A phenylalanine sits on a loop in the middle of this site, amid a surface rich in prolines. It belongs to our target, a nucleoside phosphorylase domain-containing protein from Chloroflexota. Every structure and outcome here is a computer prediction, with nothing measured at the bench.

Here is the target: MPHLLILAIPVPPRSLEMLGELTEEREVATPFGPVGPLARRQRSGQNPGVWILPYFGSPTRTDPRATIWAAKDLGVQRILAVEGMVGLAHDLTRGDMVIPVDYIDWTKHQPTTFFQQTGAGYISQKPPFCPDISAAIRQHLPRARPVIYLGDEGPRHETAAEARMFQQWGAQARGLNLVPETYLAKELELCFAAIGLIAAHGADREPARGEGEVRRATREVLEALPAIFATLPDPPTCGCNHLQDSARQRGVLSNDWRTWK

Our first lead is this nanobody: QVQLVETGGGLVQPGGSLRLSCAASGFSDYFYGMGWARQVPGKGLEWVSYIYVTGAKKYQDSVKGRFTISRDNAKSTVYLQMNSLKPEDTAVYYCATLTQEPGGGGAYYSWGQGTQVTVSS

Predicted starting complex, target first:
């Protein structure tokens, strides 16, 4: 089964070749709009391959429900996002690598559930991110620092006052690409976790320096991706693929996920 | 700052072809991708085609099968091959790339100066 890489950082064009040869390009139709184009890469004979989705604000903004639905439709179980983030914590600077371990949802206009009419959206956020993927990240990128992630919408930047407020809440990094995706993924029993690269300082700080540091950290993450994916347990040990067992047992959801609503 | 320079516009008859080029220069050959939008006279700006850093490509429905986007990574250049041109393709064509703010916080489009394409008898 292929994995999904949500790519929310700029990269050198040839750097993705380390994930294998380009084998397919696809646009996936969903009830929430089309998703893509996705590019599939596969290394010869070694792994299930990886769908890669460019995931940044335009030319067409993707409905997060469309993204998660498309992952399910492609037969993906594991979603890994790589995102450039704002360092809210003052000890984070450009080139630092982080792993979100919890989140605060500060989005305002995002859909919050696939299940407006049923109780199937009552899904535990303990843990907030897939432990199988997070463990693989820690194994291969041990310098990645755990953080509380603030999920925002943008497109505008935060103000200095907002940055200070988020820090008082305990948020350490801000981004636009993990929320609501992470909890929508749980609703469809998919694994979701992320690696963050600090690309900027929050608005209460002086602008960050160190453009070379972000580029080096980016290469480090990309080079680790094949090993991270190879380390993922099969079958999953995280329990993400069982989050709707109660809803199926109660008859709220069928055994056919395509009928879930 | 990323700078984008378009070339290759001009006057062509219906059914003709043109090839637009967009050369990127500035602080990085790191991209989310590059693409083309056009400003039709009296109308808003509309996307035409985009090539992502993954190599994946997207086209507006009205140009599918007639236009082809491609990238030369060695030169940081993106091309738009426009075949079977129609009078409706008459527009100013702008190259664009999604850029991350140097201080961080968000992404925005950088745009070129534009190149005129006129399809006329």
């Amino acid at each position: 089964m292929p994995h999904l890489l949500i790519l929310a950082i700029p990269v050198p064009p040839r750097s993705l070749e380390m994930l294998g040869e380009l084998t397919e390009e696809r646009e996936v139709a969903t009830p929430f709009g089309p998703v893509g184009p996705l590019a599939r890469r596969q290394r010869s004979g070694q792994n299930p391959g990886v769908w890669i989705l460019p995931y940044f604000g335009s030319p067409t903004r993707t409905d997060p429900r469309a993204t998660i639905w498309a992952a399910k439709d492609l037969g993906v179980q594991r979603i890994l996002a790589v995102e450039g983030m704002v360092g809210l914590a003052h000890d984070l600077t450009r080139g630092d690598m982080v792993i979100p371990v919890d989140y605060i949802d500060w989005t305002k206009h995002q859909p919050t559930t696939f299940f407006q009419q049923t109780g199937a959206g009552y899904i535990s956020q303990k843990p907030p991110f897939c432990p199988d993927i997070s463990a693989a990240i820690r194994q291969h990128l041990p310098r990645a620092r755990p953080v509380i992630y603030l999920g925002d919408e943008g497109p505008r930047h935060e103000t200095a006052a907002e940055a200070r407020m988020f820090q008082q809440w305990g948020a350490q990094a801000r981004g636009l690409n993990l929320v609501p995706e992470t909890y929508l993924a749980k609703e469809l029993e998919l694994c979701f976790a992320a690696i963050g690269l600090i690309a900027a300082h929050g608005a209460d700080r002086e602008p960050a320096r160190g453009e070379g540091e972000v580029r080096r950290a980016t290469r480090e993450v990309l080079e680790a991706l094949p090993a991270i994916f190879a380390t993922l347990p099969d079958p999953p040990t995280c329990g993400c693929n069982h989050l709707q067992d109660s809803a199926r047992q109660r008859g709220v959801l069928s055994n056919d996920w395509r009928t879930w609503k | 700052q990323v700078q984008l320079v378009e070339t290759g516009g001009g006057l062509v008859q219906p059914g003709g072809s043109l090839r637009l080029s967009c050369a990127a220069s500035g602080f990085s050959d790191y991209f989310y991708g590059m693409g083309w939008a056009r400003q039709v006279p009296g109308k808003g700006l509309e996307w035409v085609s985009y090539i992502y850093v993954t190599g994946a490509k997207k086209y507006q429905d009205s140009v599918k099968g007639r236009f082809t986007i491609s990238r030369d990574n060695a030169k940081s250049t993106v091309y738009l091959q426009m075949n079977s041109l129609k009078p409706e393709d008459t527009a100013v064509y702008y190259c664009a790339t999604l850029t991350q703010e140097p201080g961080g916080g968000g992404a925005y489009y950088s745009w070129g100066q534009g190149t005129q394409v006129t399809v006329s008898s």

Numbering is sequential along each chain. The binder's CDR1 lies along the target's P10 and V11, CDR2 covers P37 and P54, and CDR3 reaches that phenylalanine, F56.

We begin with Y52W and A56I in CDR2, where both original residues touch target P37, and L98H in CDR3, where leucine meets target F56. The design ranks level with the lead and is set aside. Tryptophan reaches target P59 and T60, isoleucine adds L38, A39 and P54, and histidine hydrogen-bonds to F56's backbone, all without evident benefit.

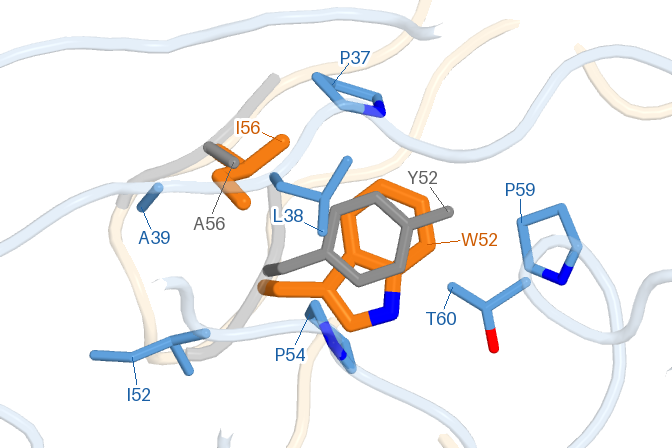
Y52W and A56I, old side chains gray and new orange, with target P37, P54 and P59 in blue. Dashes in these pictures mark polar contacts in a single prediction; the text counts only contacts that most of the models share.

Next come Y50F and Y52K in CDR2, with Y109R in CDR3. These tyrosines respectively graze target P59, cover P37 and P54, and hydrogen-bond to S58's backbone. The result is far inferior by the score, with no reliable placement. Positive charges may suit this proline-rich surface poorly.

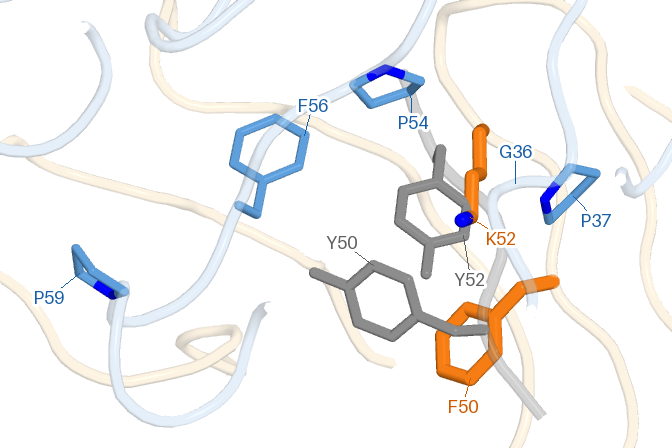
Y52K and Y50F near target P37, P54 and P59.

Now take Y30F and F31Y in CDR1, with P102L in CDR3. Binder Y30 hydrogen-bonds to target R219, F31 pairs backbones with target V11, and P102 brushes target A199. The ranking hardly moves, so the lead stays. Position 30 keeps its packing without the hydrogen bond, the new tyrosine adds target P13, and leucine finds no lasting partner.

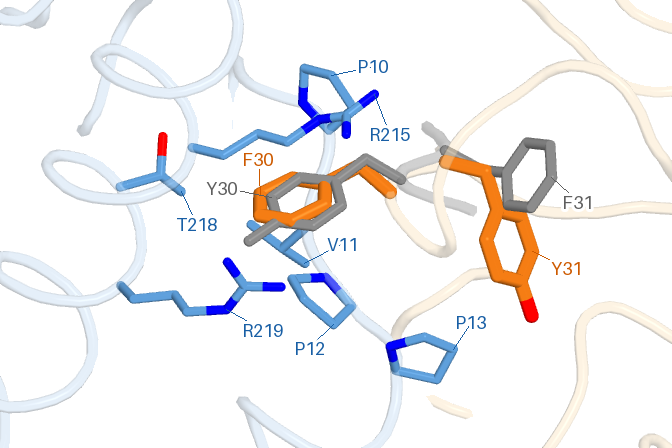
Y30F and F31Y beside target V11, P13, R215 and R219.

Q100M, P102F and G103V alter CDR3 residues that only skim target P10, A199 and A200, respectively. Together they are predicted to boost binding, and this becomes the current lead. The pose shifts: methionine settles against target A8, I9 and F56, phenylalanine against P10, A199 and V214, and valine against M85. New hydrophobic packing probably helps, though no single substitution can take the credit.

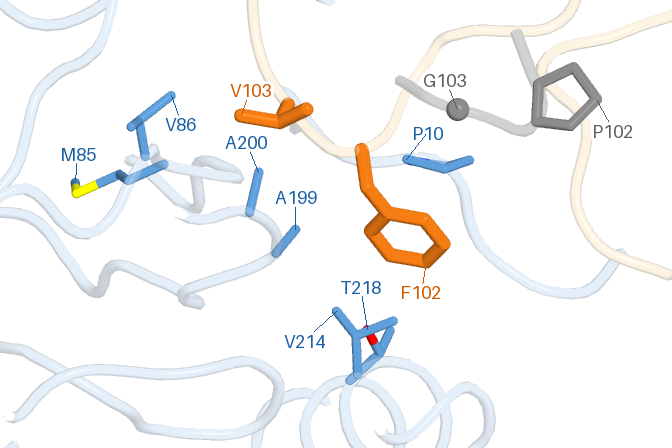
P102F and G103V near target P10, M85 and V214, with the old binder laid onto the new pose.

On that background, consider D29M, A56D and E101N. In CDR1, D29 forms a salt bridge with target R215; binder A56 touches target P37 and A39, and E101 in CDR3 grazes target P10. This design ranks far lower, and its position is uncertain. Losing the bridge could be costly, as could putting aspartate near target E25.

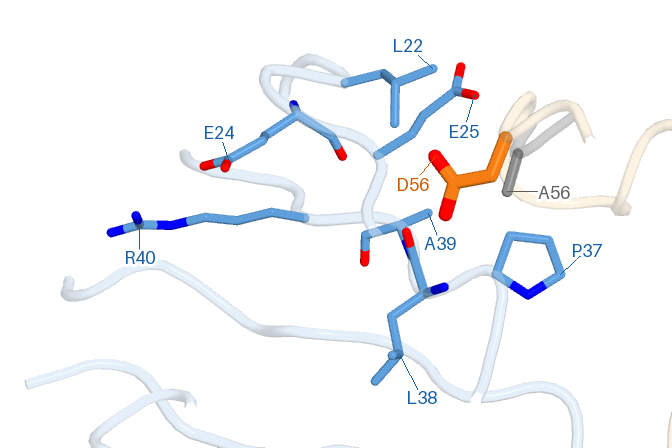
A56D, laid onto the earlier pose, near target E25, P37 and A39.

What about V53I, A56N and V103A? In CDR2, V53 contacts target V11 and P13, and A56 target P37 and A39; binder V103 rests on target M85. Predicted binding falls sharply, with no trustworthy complex. Crowding at CDR2 or lost CDR3 packing might be responsible.

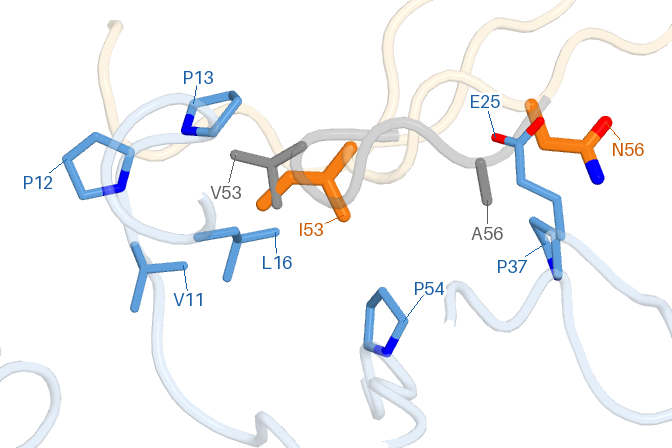
V53I and A56N with target V11, P13 and P37.

Y32K, V53L and G104D span all three loops. Binder Y32 lies against target P54 and F56, V53 against target V11 and P13, and G104 just reaches target L176. By the score this is much inferior, and no dependable pose emerges. Burying new charges is one possible cost.

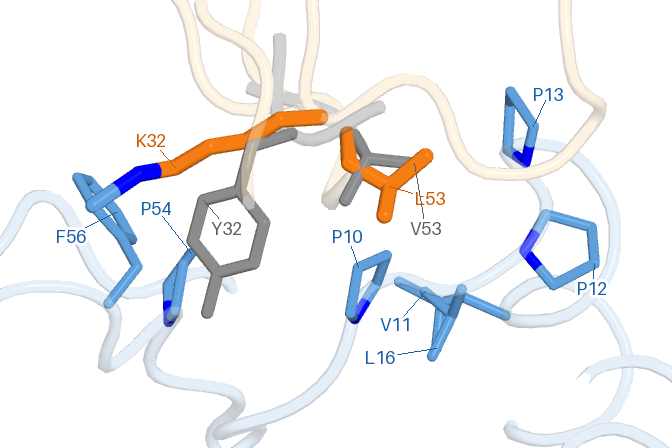
Y32K and V53L among target V11, P54 and F56.

T54M changes a single CDR2 residue, a threonine nestled among target L16, I52 and P54, its backbone hydrogen-bonded to target R41. The substitution is predicted to diminish binding greatly. No convincing pose remains, suggesting that this niche cannot hold a long side chain, even a hydrophobic one.

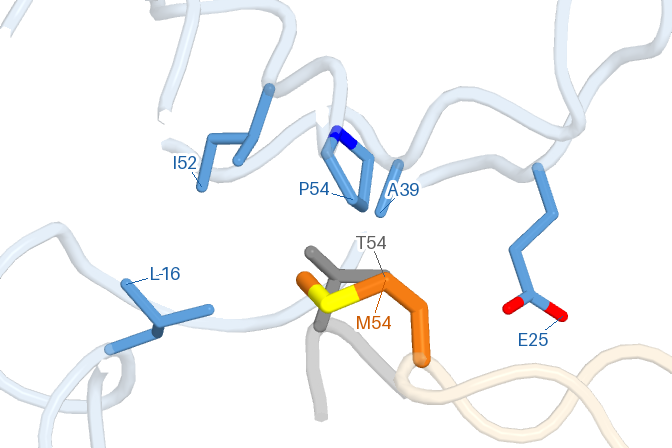
T54M amid target L16, I52 and P54.

With F31I, A56G and M100F, we replace residues touching, in turn, target P13, P37 and A39, and A8, I9 and F56. The design ranks lower. Isoleucine pairs backbones with target V11, glycine retains little contact, and phenylalanine trades target A8 for P10. Binder K58 also loses its salt bridge to target E27, so a looser CDR2 may contribute.

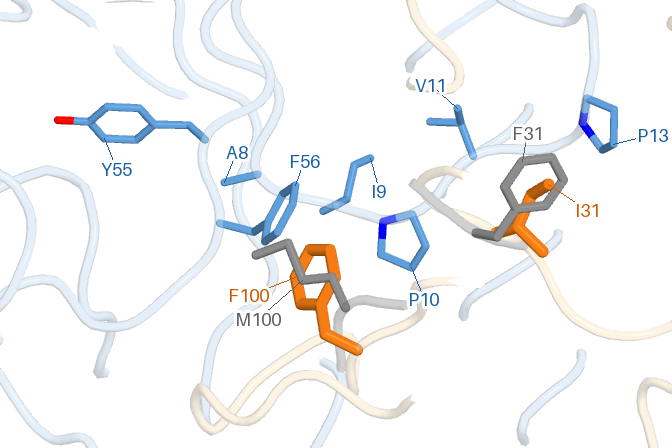
M100F and F31I beside target A8, P10, V11 and F56.

Another design combines V53I, T54L and A107S. The valine leans on target V11 and P13, the threonine occupies its niche, and the CDR3 alanine has no stable partner. It falls far below the current lead and cannot be placed with confidence. Leucine plausibly crowds the niche, although V53I also appeared in an earlier setback.

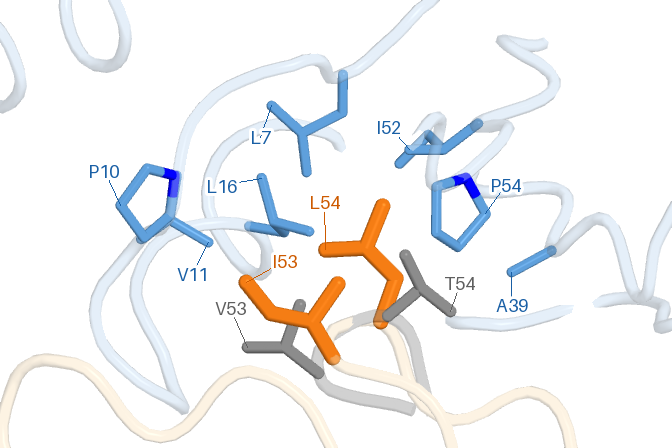
T54L and V53I, laid onto the earlier pose, near target V11, L16 and I52.

Turn to Y30F, T54S and F102L. Binder Y30 spans target P10 to P12, R215 and T218; T54 meets target L16, I52 and P54; F102 meets target P10, A199 and V214. This combination is inferior by the score. Leucine keeps those partners, but the new phenylalanine retains only target P10 and R215, and serine loses L16 and P54. Thinner packing is the likely cost.

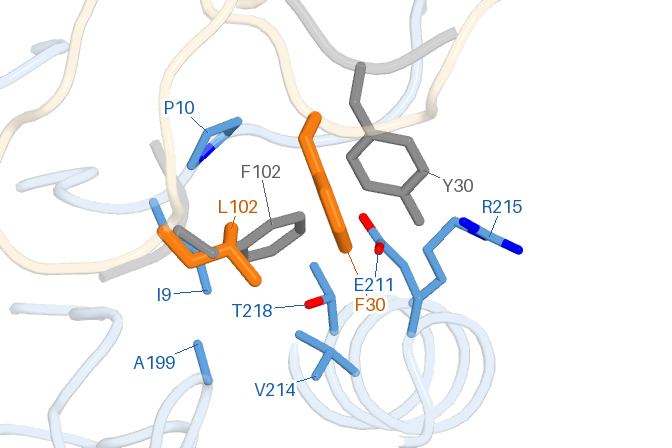
Y30F and F102L with target P10, A199, V214 and R215.

A107L enlarges the CDR3 alanine that lacks a steady contact. Predicted binding is essentially unchanged, and we keep the current lead. Leucine reaches target F56, while binder Y32 loses a hydrogen bond to target Y55, perhaps an even trade.

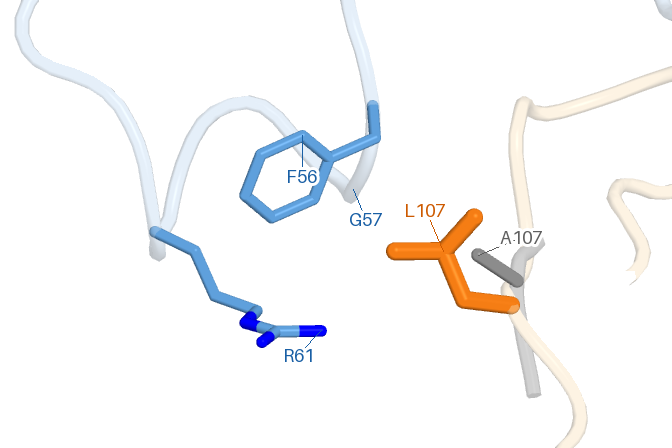
A107L near target F56, G57 and R61.

Y52V removes the CDR2 ring lying on target P37 and P54. It ranks lower. Valine holds no lasting contact, and binder K58 slips off target P37. Aromatic rings stack well on prolines, which may explain why the earlier tryptophan design held its ground.

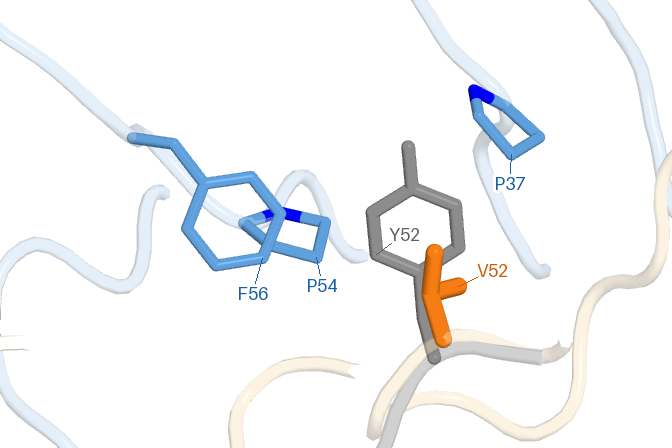
Y52V beside target P37, P54 and F56.

Y32Q replaces the CDR1 tyrosine that touches target P54 and F56 and hydrogen-bonds to the backbones of target L7 and Y55. This design is superior by the score and becomes the current lead. Glutamine lies against target P10 and F56 and hydrogen-bonds to V11's backbone. Its flexible, neutral amide seems well placed to satisfy that loop's polar backbone.

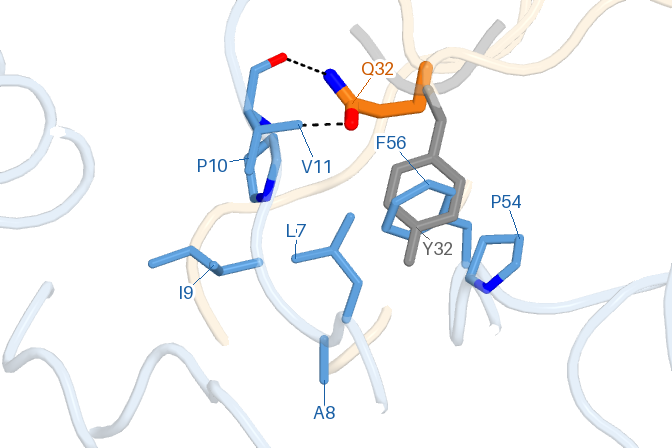
Y32Q among target P10, V11 and F56.

From there we try Y30W, Q32N and F102P. The tyrosine covers target P10 to P12 and R215, the glutamine bonds to target V11, and the phenylalanine touches target I9, P10, A199, E211 and V214. The ranking drops steeply. Tryptophan keeps its partners, but asparagine loses the hydrogen bond and proline makes only glancing contact. Both are probably too short.

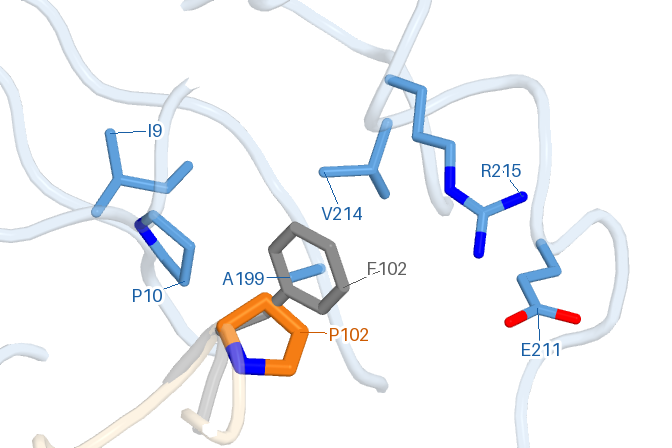
F102P with target P10, A199, E211 and V214.

Consider Y52D, G104E and G105N. The tyrosine rests on target P37, while both CDR3 glycines brush target L176. These substitutions are predicted to diminish binding markedly, leaving no credible pose. The lost ring, added negative charge or reduced loop flexibility could each matter.

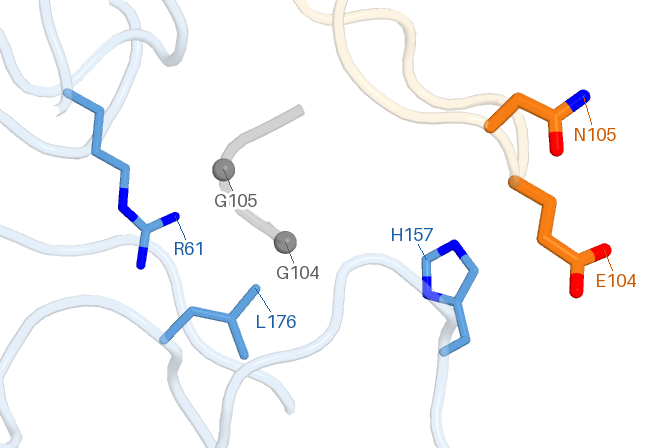
G105N and G104E, laid onto the earlier pose, near target R61, H157 and L176.

The best design therefore carries Y32Q, Q100M, P102F and G103V. It ranks far higher than the start, with moderate confidence in its predicted interface.

Its sequence is: QVQLVETGGGLVQPGGSLRLSCAASGFSDYFQGMGWARQVPGKGLEWVSYIYVTGAKKYQDSVKGRFTISRDNAKSTVYLQMNSLKPEDTAVYYCATLTMEFVGGGAYYSWGQGTQVTVSS

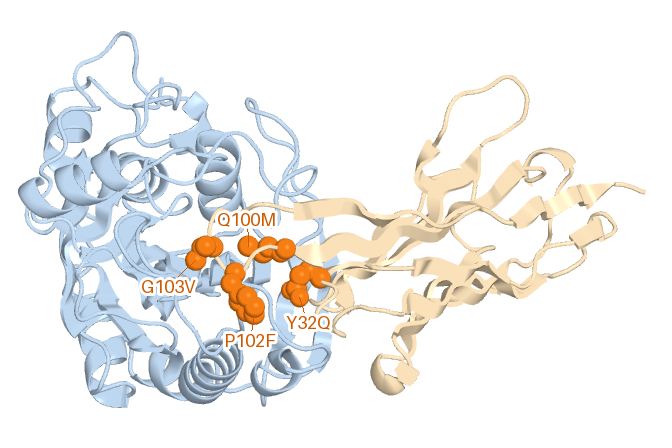
The final complex, target pale blue and binder pale orange, with side chains changed from the start as orange spheres.

So what does this target want? The predictions favor a hydrophobic CDR3, supported as a group: M100 against target A8 to P10 and F56, F102 against target P10, A199 and V214, and V103 by target M85. In CDR1 they favor a ring at 30 over target P10 to P12, and glutamine at 32 reaching target V11's backbone. In CDR2 they favor an aromatic at 52 on target P37, and compact threonine at 54 among target L16, I52 and P54.

They argue against bulk at 54 and against losing the ring at 52. Less certainly, since those substitutions came in combinations, they disfavor proline at 102, a shorter amide at 32, and new charges against this largely nonpolar surface.